# Reading a minibinder's interface with guanylate kinase

The target is guanylate kinase from Pseudomonadota, possibly a single domain of it: MVDHRASQPKNFKRRGLMFVLSSPSGAGKSTIANRLLKEERNKLKMSVSYTTRPMRKGEVEGKDYHFVDKETFRAMAEDDQFLEWARVFDERYGTPRDTVFKDLEHGQDILFDIDWQGAQQLFQLAGGDVVRVFILPPGLKTLRERLEK

The starting design is a 74-residue minibinder: QDEDALFILVEVPPENFEDVVRFLSNVLRDSDDDDPILVFVPVESDENPFALEVTDDGDVHLLDFPEFLERRLR

Co-folded model of the target and the binder:
Amino acid sequence: MVDHRASQPKNFKRRGLMFVLSSPSGAGKSTIANRLLKEERNKLKMSVSYTTRPMRKGEVEGKDYHFVDKETFRAMAEDDQFLEWARVFDERYGTPRDTVFKDLEHGQDILFDIDWQGAQQLFQLAGGDVVRVFILPPGLKTLRERLEK
Amino acid sequence: QDEDALFILVEVPPENFEDVVRFLSNVLRDSDDDDPILVFVPVESDENPFALEVTDDGDVHLLDFPEFLERRLR
Repeated sequence: MVDHRASQPKNFKRRGLMFVLSSPSGAGKSTIANRLLKEERNKLKMSVSYTTRPMRKGEVEGKDYHFVDKETFRAMAEDDQFLEWARVFDERYGTPRDTVFKDLEHGQDILFDIDWQGAQQLFQLAGGDVVRVFILPPGLKTLRERLEK
Repeated sequence: QDEDALFILVEVPPENFEDVVRFLSNVLRDSDDDDPILVFVPVESDENPFALEVTDDGDVHLLDFPEFLERRLR
């Protein structure tokens, strides 16, 4: 019954990737995110952050966020349980390290819609697994400038 | 609405370049006439970037990026 061949890399040929979505102008982000997520059951999973802010009406634990108190968040941060975390106003947001790495090992691609500081931390930590997706404003000047650097 | 074609710049790690190009072109490919223009950049590679254009009927056209850029700036 036990499949001892499961350790062979051939069964998991592609490690999952972290797709970090950025829209400097804000234009088109919803449209592109929706297209990426339409395959969520089979292809792409939205990362679920931990947060210290209280759950709001209509939100679902484990889908919108993992809601924890500040003491728990601090303990998790001190124990290196986050790939990245940031303070936004009076609240904290963090990306779970073990959950992300486990998903990537199973070939699960993950979409991240996090702030610029978090995106930079992910790229510094795991740049080989990071695909940066920039939605640029119309016009070729911005595109040229980014590519010429 | 159609005046503002979207450019999506994708910085891709070299080990997964072909898989990422296939994935994003398939997911972002649509029968709509407002499809974004995808530009793929291999990170830390000598390879040139290239642009993919997804047409209304779902075809994908590969454009050498320096040539694409020159035509669009006229």

The site centers on a target strand running from V130 to L136. The binder's first strand pairs with it, with backbone hydrogen bonds from binder F7, L9 and E11 to target L136, F134 and R132. On one side lie target L140, L143 and L147; on the other, target F19, I32, L36 and L44 meet the binder.

All structures and binding outcomes here are computed, and none is measured. Each variant is compared with the reference, the best design up to that point.

## V10R

How does V10R look for binding? Poor: predicted binding deteriorates sharply. Binder V10, in the first strand, only grazes target V131, R132 and V133, yet with arginine there the binder finds no reliable placement. A long, charged side chain probably fits badly beside the target's valines.

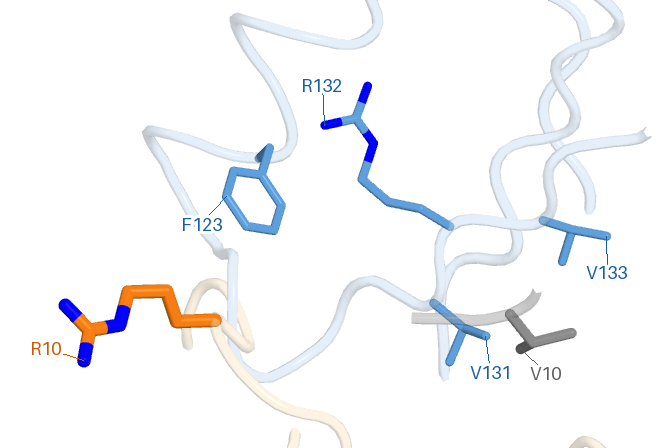
V10R laid onto the reference pose near target V131, R132 and V133, with the old side chain gray, the new one orange and target residues blue. In every panel, a dashed line is a polar contact in that particular model; the text counts only contacts that most of the models share.

## E11A

Would E11A be a step backward? Yes, a large predicted one. Binder E11 hydrogen-bonds through its backbone to target R132 and rests against F134. With alanine, the complex can no longer be modelled with confidence. Alanine could still make that backbone bond, so the missing side chain is the likely cause.

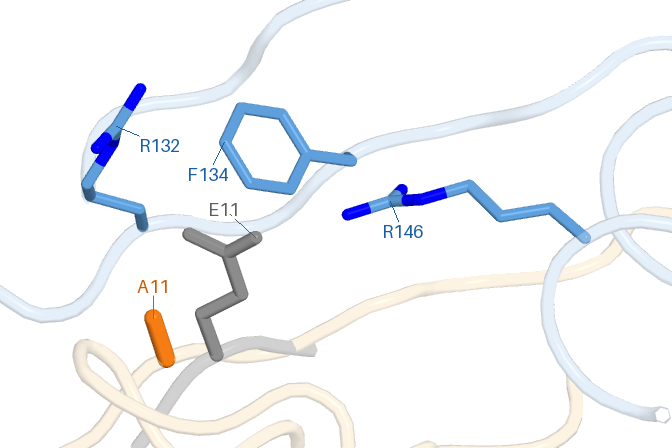
E11A with target R132, F134 and R146.

## L9E

True or false: with L9E, the binder no longer binds as well as the reference. True, it is predicted to bind far less well. From the middle of the paired strand, binder L9 nestles against target F134, L136 and L147. Glutamate leaves no dependable pose, presumably because burying a charge among these nonpolar side chains is costly.

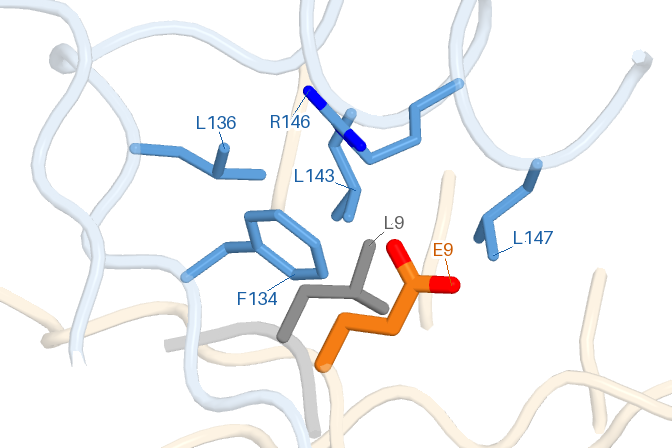
L9E laid onto the reference pose, with target F134, L136, L143, R146 and L147.

## L24A

Claim: the L24A variant and the reference bind about equally. True or false? False; the variant is predicted to bind far worse. Binder L24, in the first helix, only brushes target F19 and L36, but the alanine variant has no convincing placement. Such light contact hardly explains the loss; the leucine may also support the binder's own fold.

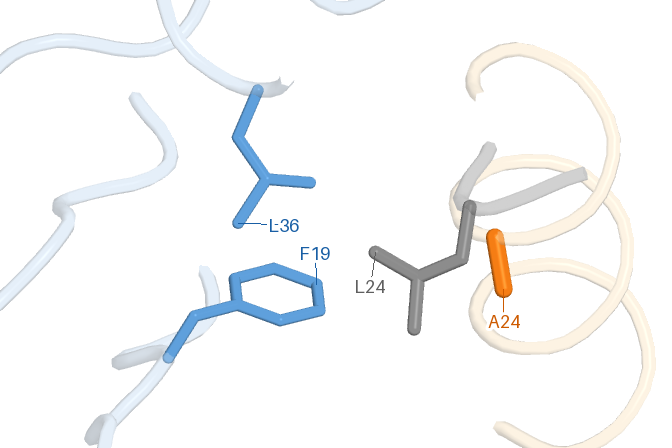
L24A with target F19 and L36.

## F7Y

True or false: F7Y would boost affinity. True, predicted affinity goes up, and this variant becomes the reference. Tyrosine keeps the strand's backbone bond to target L136 and, like phenylalanine, lies against G139, L140 and L143. Elsewhere, binder P13 gains contact with target V130, while binder D19 stops nestling against target R14. The added hydroxyl shows no new hydrogen bond, so the local contacts leave the gain unexplained.

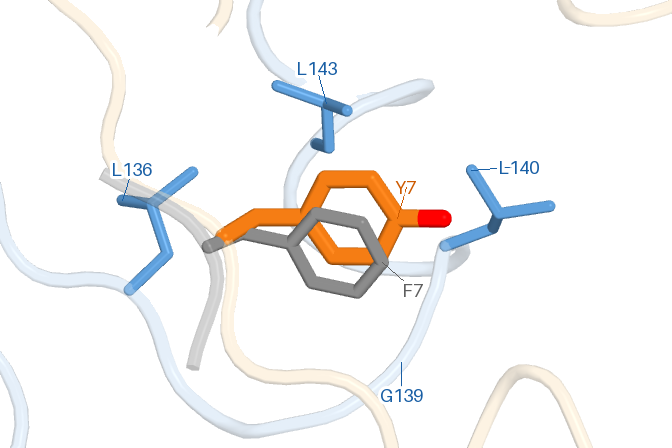
F7Y with target L136, G139, L140 and L143.

## R29E

What does R29E do for binding? Little: predicted binding is about unchanged, and the reference stays. Neither arginine nor glutamate at this binder loop position makes lasting contact with the target, which probably explains why reversing the charge is tolerated.

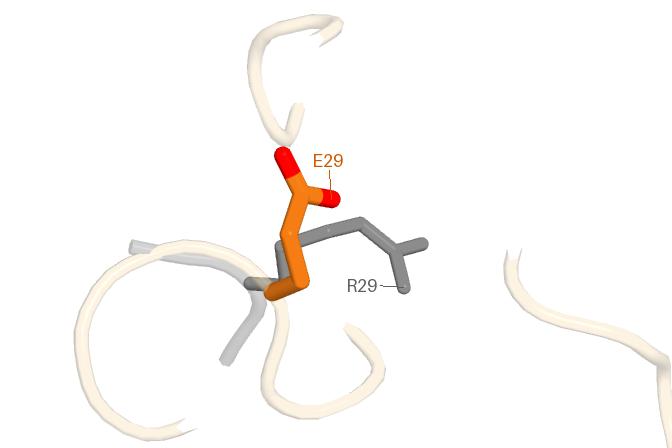
R29E, with no target residue close enough to draw.

## E3D

Would E3D set this binder back? No, it is a predicted step forward, and the new reference carries both F7Y and E3D. Binder E3, in the N-terminal loop, skims target P138 and G139; aspartate skims these and L140 too. The same charge on a shorter side chain may sit more comfortably here, though such faint contacts cannot establish the reason.

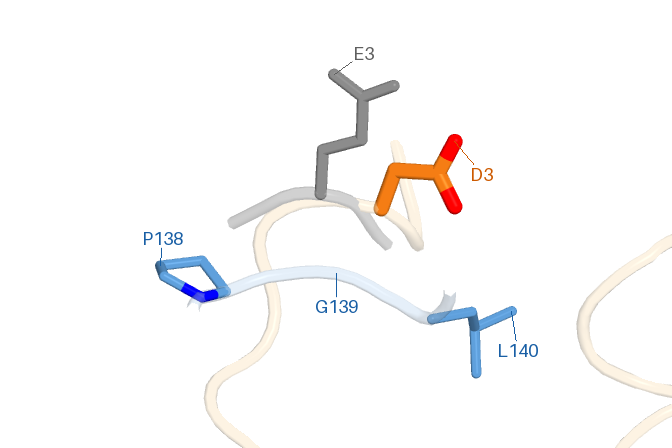
E3D with target P138, G139 and L140.

## L9E alongside F7Y and E3D

True or false: on this reference, L9E weakens binding. True, and the predicted loss is large. Binder L9 now touches target F134, L136, L143, R146 and L147. Glutamate keeps the backbone bond and side-chain contact with F134 and forms a salt bridge with R146, but gives up all three leucines. Binder A5 also loses its backbone bond to target G139. Both L9E variants suggest that this position needs nonpolar bulk, which a salt bridge does not replace.

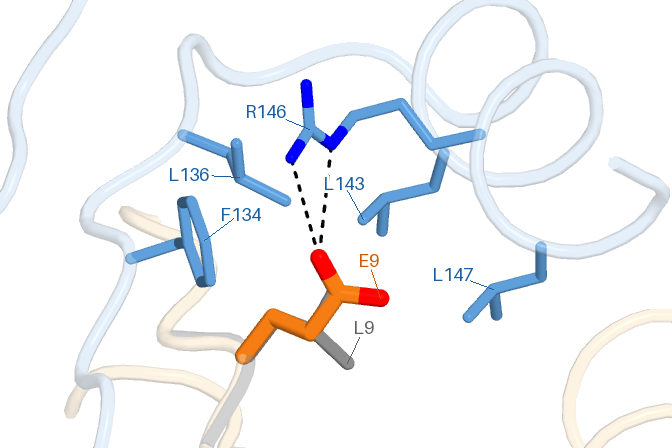
L9E with target F134, L136, L143, R146 and L147.

## D35R

Claim: the D35R variant binds about as well as the reference. Does it hold? No, its predicted binding is far worse. Binder D35 sits in a loop, just within reach of the target's R35, while the substituted arginine has no stable target contact. Elsewhere, binder I8 loses target I32, and binder R22 comes close to the like-charged target R14. Replacing a negative charge with a positive one near a target arginine plausibly unsettles the interface.

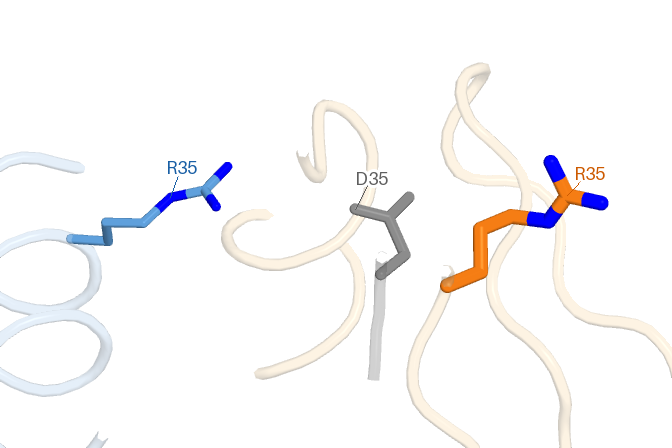
Binder substitution D35R beside the target's R35.

## E11D

True or false: E11D would raise affinity. False; predicted affinity falls steeply. In the current reference, binder E11 forms a salt bridge with target R132, besides its backbone bond and its contact with F134. Aspartate keeps the charge but is one carbon shorter, and no trustworthy pose emerges. Together with E11A, this suggests that reach matters and charge alone is insufficient.

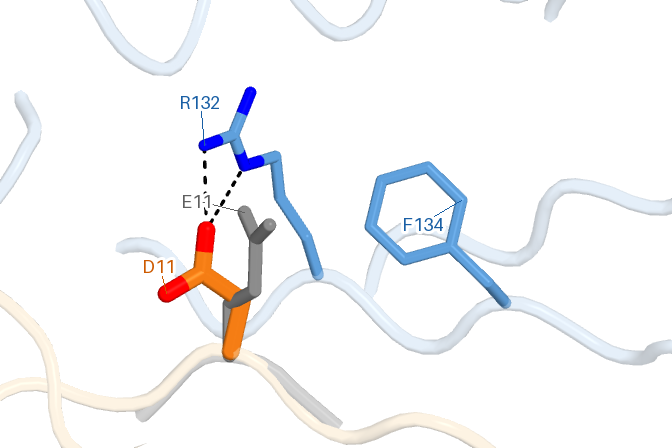
E11D with target R132 and F134.

## N16R

How does N16R look? Unfavorable: predicted binding declines. Binder N16, in a loop, leans on target L17. Arginine keeps that contact and adds a salt bridge to target D129 and hydrogen bonds to the backbone of target R15 and G16. However, it also approaches the positive target R14, and binder L9 loses target L143 and L147. Repulsion and lost nonpolar contact may outweigh the new bonds.

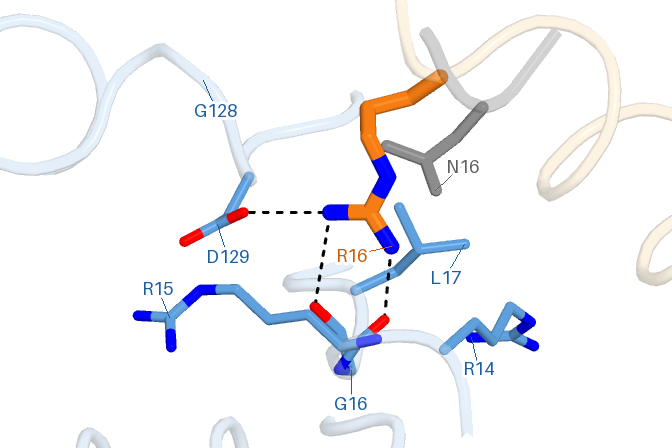
N16R with target R14, R15, G16, L17, G128 and D129.

## P49L

Would P49L be a step backward? Yes, predicted binding worsens greatly. Binder P49 sits in a loop against target L147, whereas leucine makes no persistent target contact. Binder Y7 also loses target G139 and L143, and binder A5 loses its bond to G139. Proline's rigid ring may hold the loop in a shape that helps seat this end of the interface.

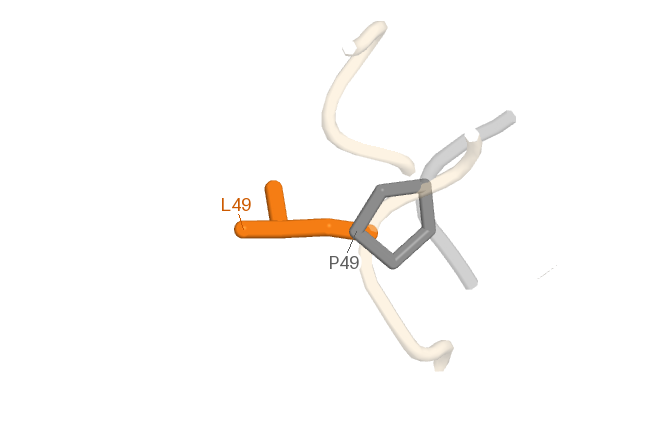
P49L with the old binder laid onto the new pose, and no target residue near enough to draw.

## L6I

True or false: with L6I, the binder falls short of the reference. False; it is predicted to bind about as well, and the reference stays. Binder L6, in the first strand, lightly touches target I135 and L136, while isoleucine settles against P138. One nonpolar side chain apparently serves as well as another of the same size here.

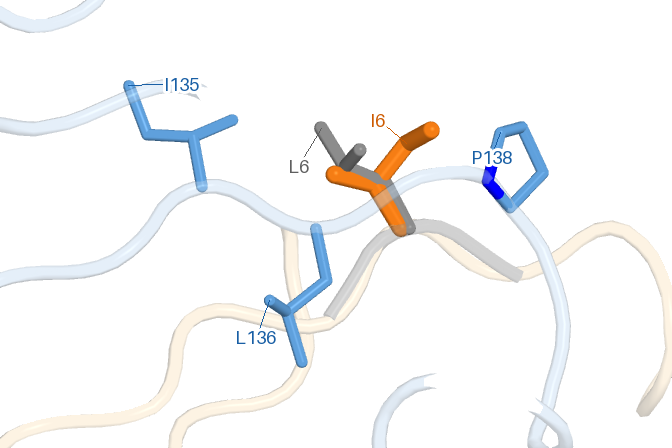
L6I with target I135, L136 and P138.

## D2A

Claim: the D2A variant and the reference bind about equally. True or false? True, according to the prediction, so D2A is not kept. Neither aspartate nor alanine at this position in the binder's N-terminal loop engages the target consistently, so the charge seems dispensable.

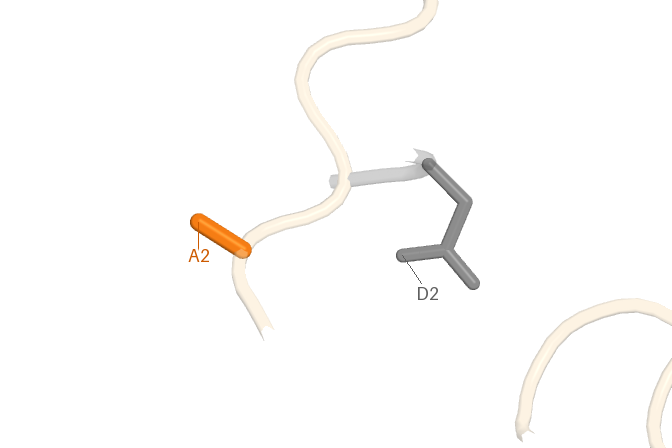
D2A with the old binder laid onto the new pose, and no target residue in drawing range.

## S31N

True or false: S31N would strengthen binding. False; predicted affinity stays level, and the reference is retained. Serine and asparagine are both small and polar, and in this binder loop neither holds a contact with the target.

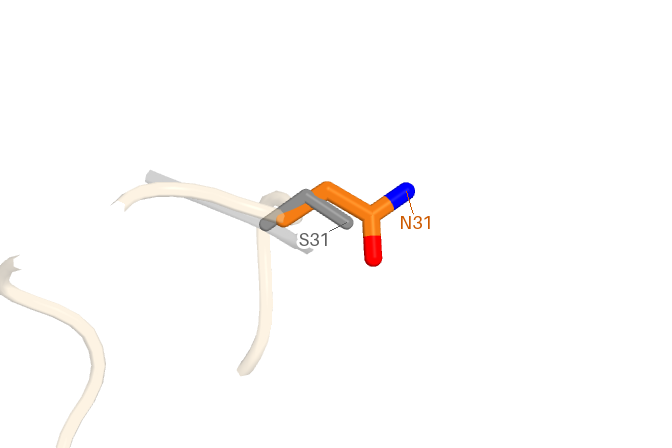
S31N, with no target residue close enough to show.

## E11I

What is the outlook for E11I? Poor; predicted binding drops. Isoleucine preserves the strand's backbone bond to target R132 and lies against R132 and F134, but cannot make glutamate's salt bridge. Farther along, binder Y7 loses target G139 and L140. The loss is smaller than with alanine or aspartate, suggesting that nonpolar bulk supplies part of what glutamate offers, while glutamate combines reach with charge.

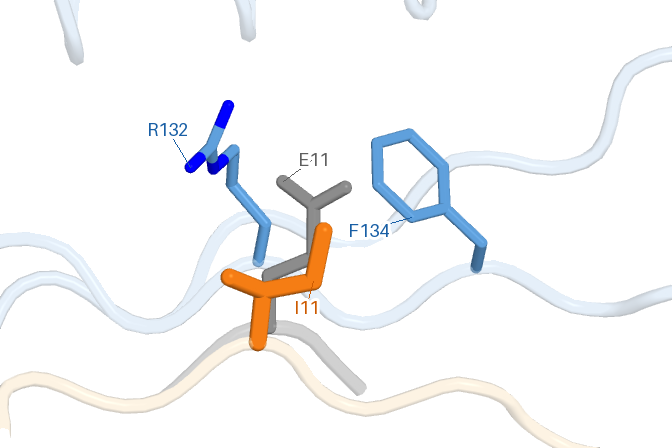
E11I with target R132 and F134.

## The resulting design

The best design overall carries F7Y and E3D: QDDDALYILVEVPPENFEDVVRFLSNVLRDSDDDDPILVFVPVESDENPFALEVTDDGDVHLLDFPEFLERRLR

It is predicted to bind far better than the starting design, with a confidently modelled interface.

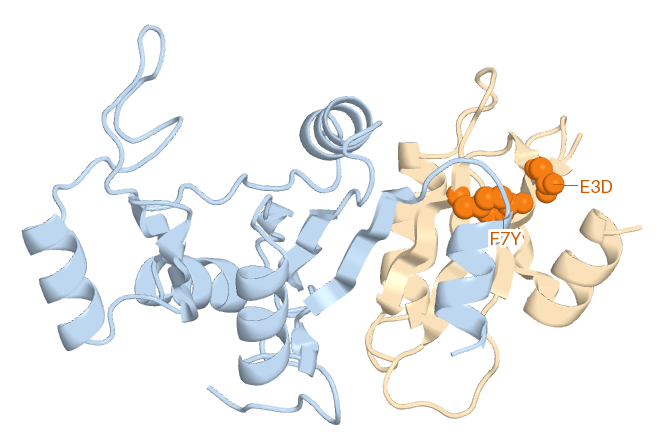
The final complex, with the target pale blue, the binder pale orange and the side chains that differ from the start as orange spheres.

## What this target wants from a binder

The predictions favor a binder strand paired with target R132 through L136. Along it, they prefer tyrosine to phenylalanine at binder position 7, leucine at 9 against target F134 and the neighboring leucines, compact valine at 10, and glutamate at 11, long enough to lie on F134 and pair with R132.

Around that strand, they favor keeping binder L24 near target F19, binder P49 against target L147 and binder D35 near target R35, with aspartate preferred to glutamate at position 3. Binder F23, V27, F65 and L69 provide further contact in the model, though none is varied here. Binder positions 2, 6, 29 and 31 tolerate the substitutions tried.

The predictions argue against glutamate at binder position 9, arginine at 10, 16 or 35, and a shorter side chain at 11 or 24. At this site, a new salt bridge is not expected to make up for lost nonpolar contact.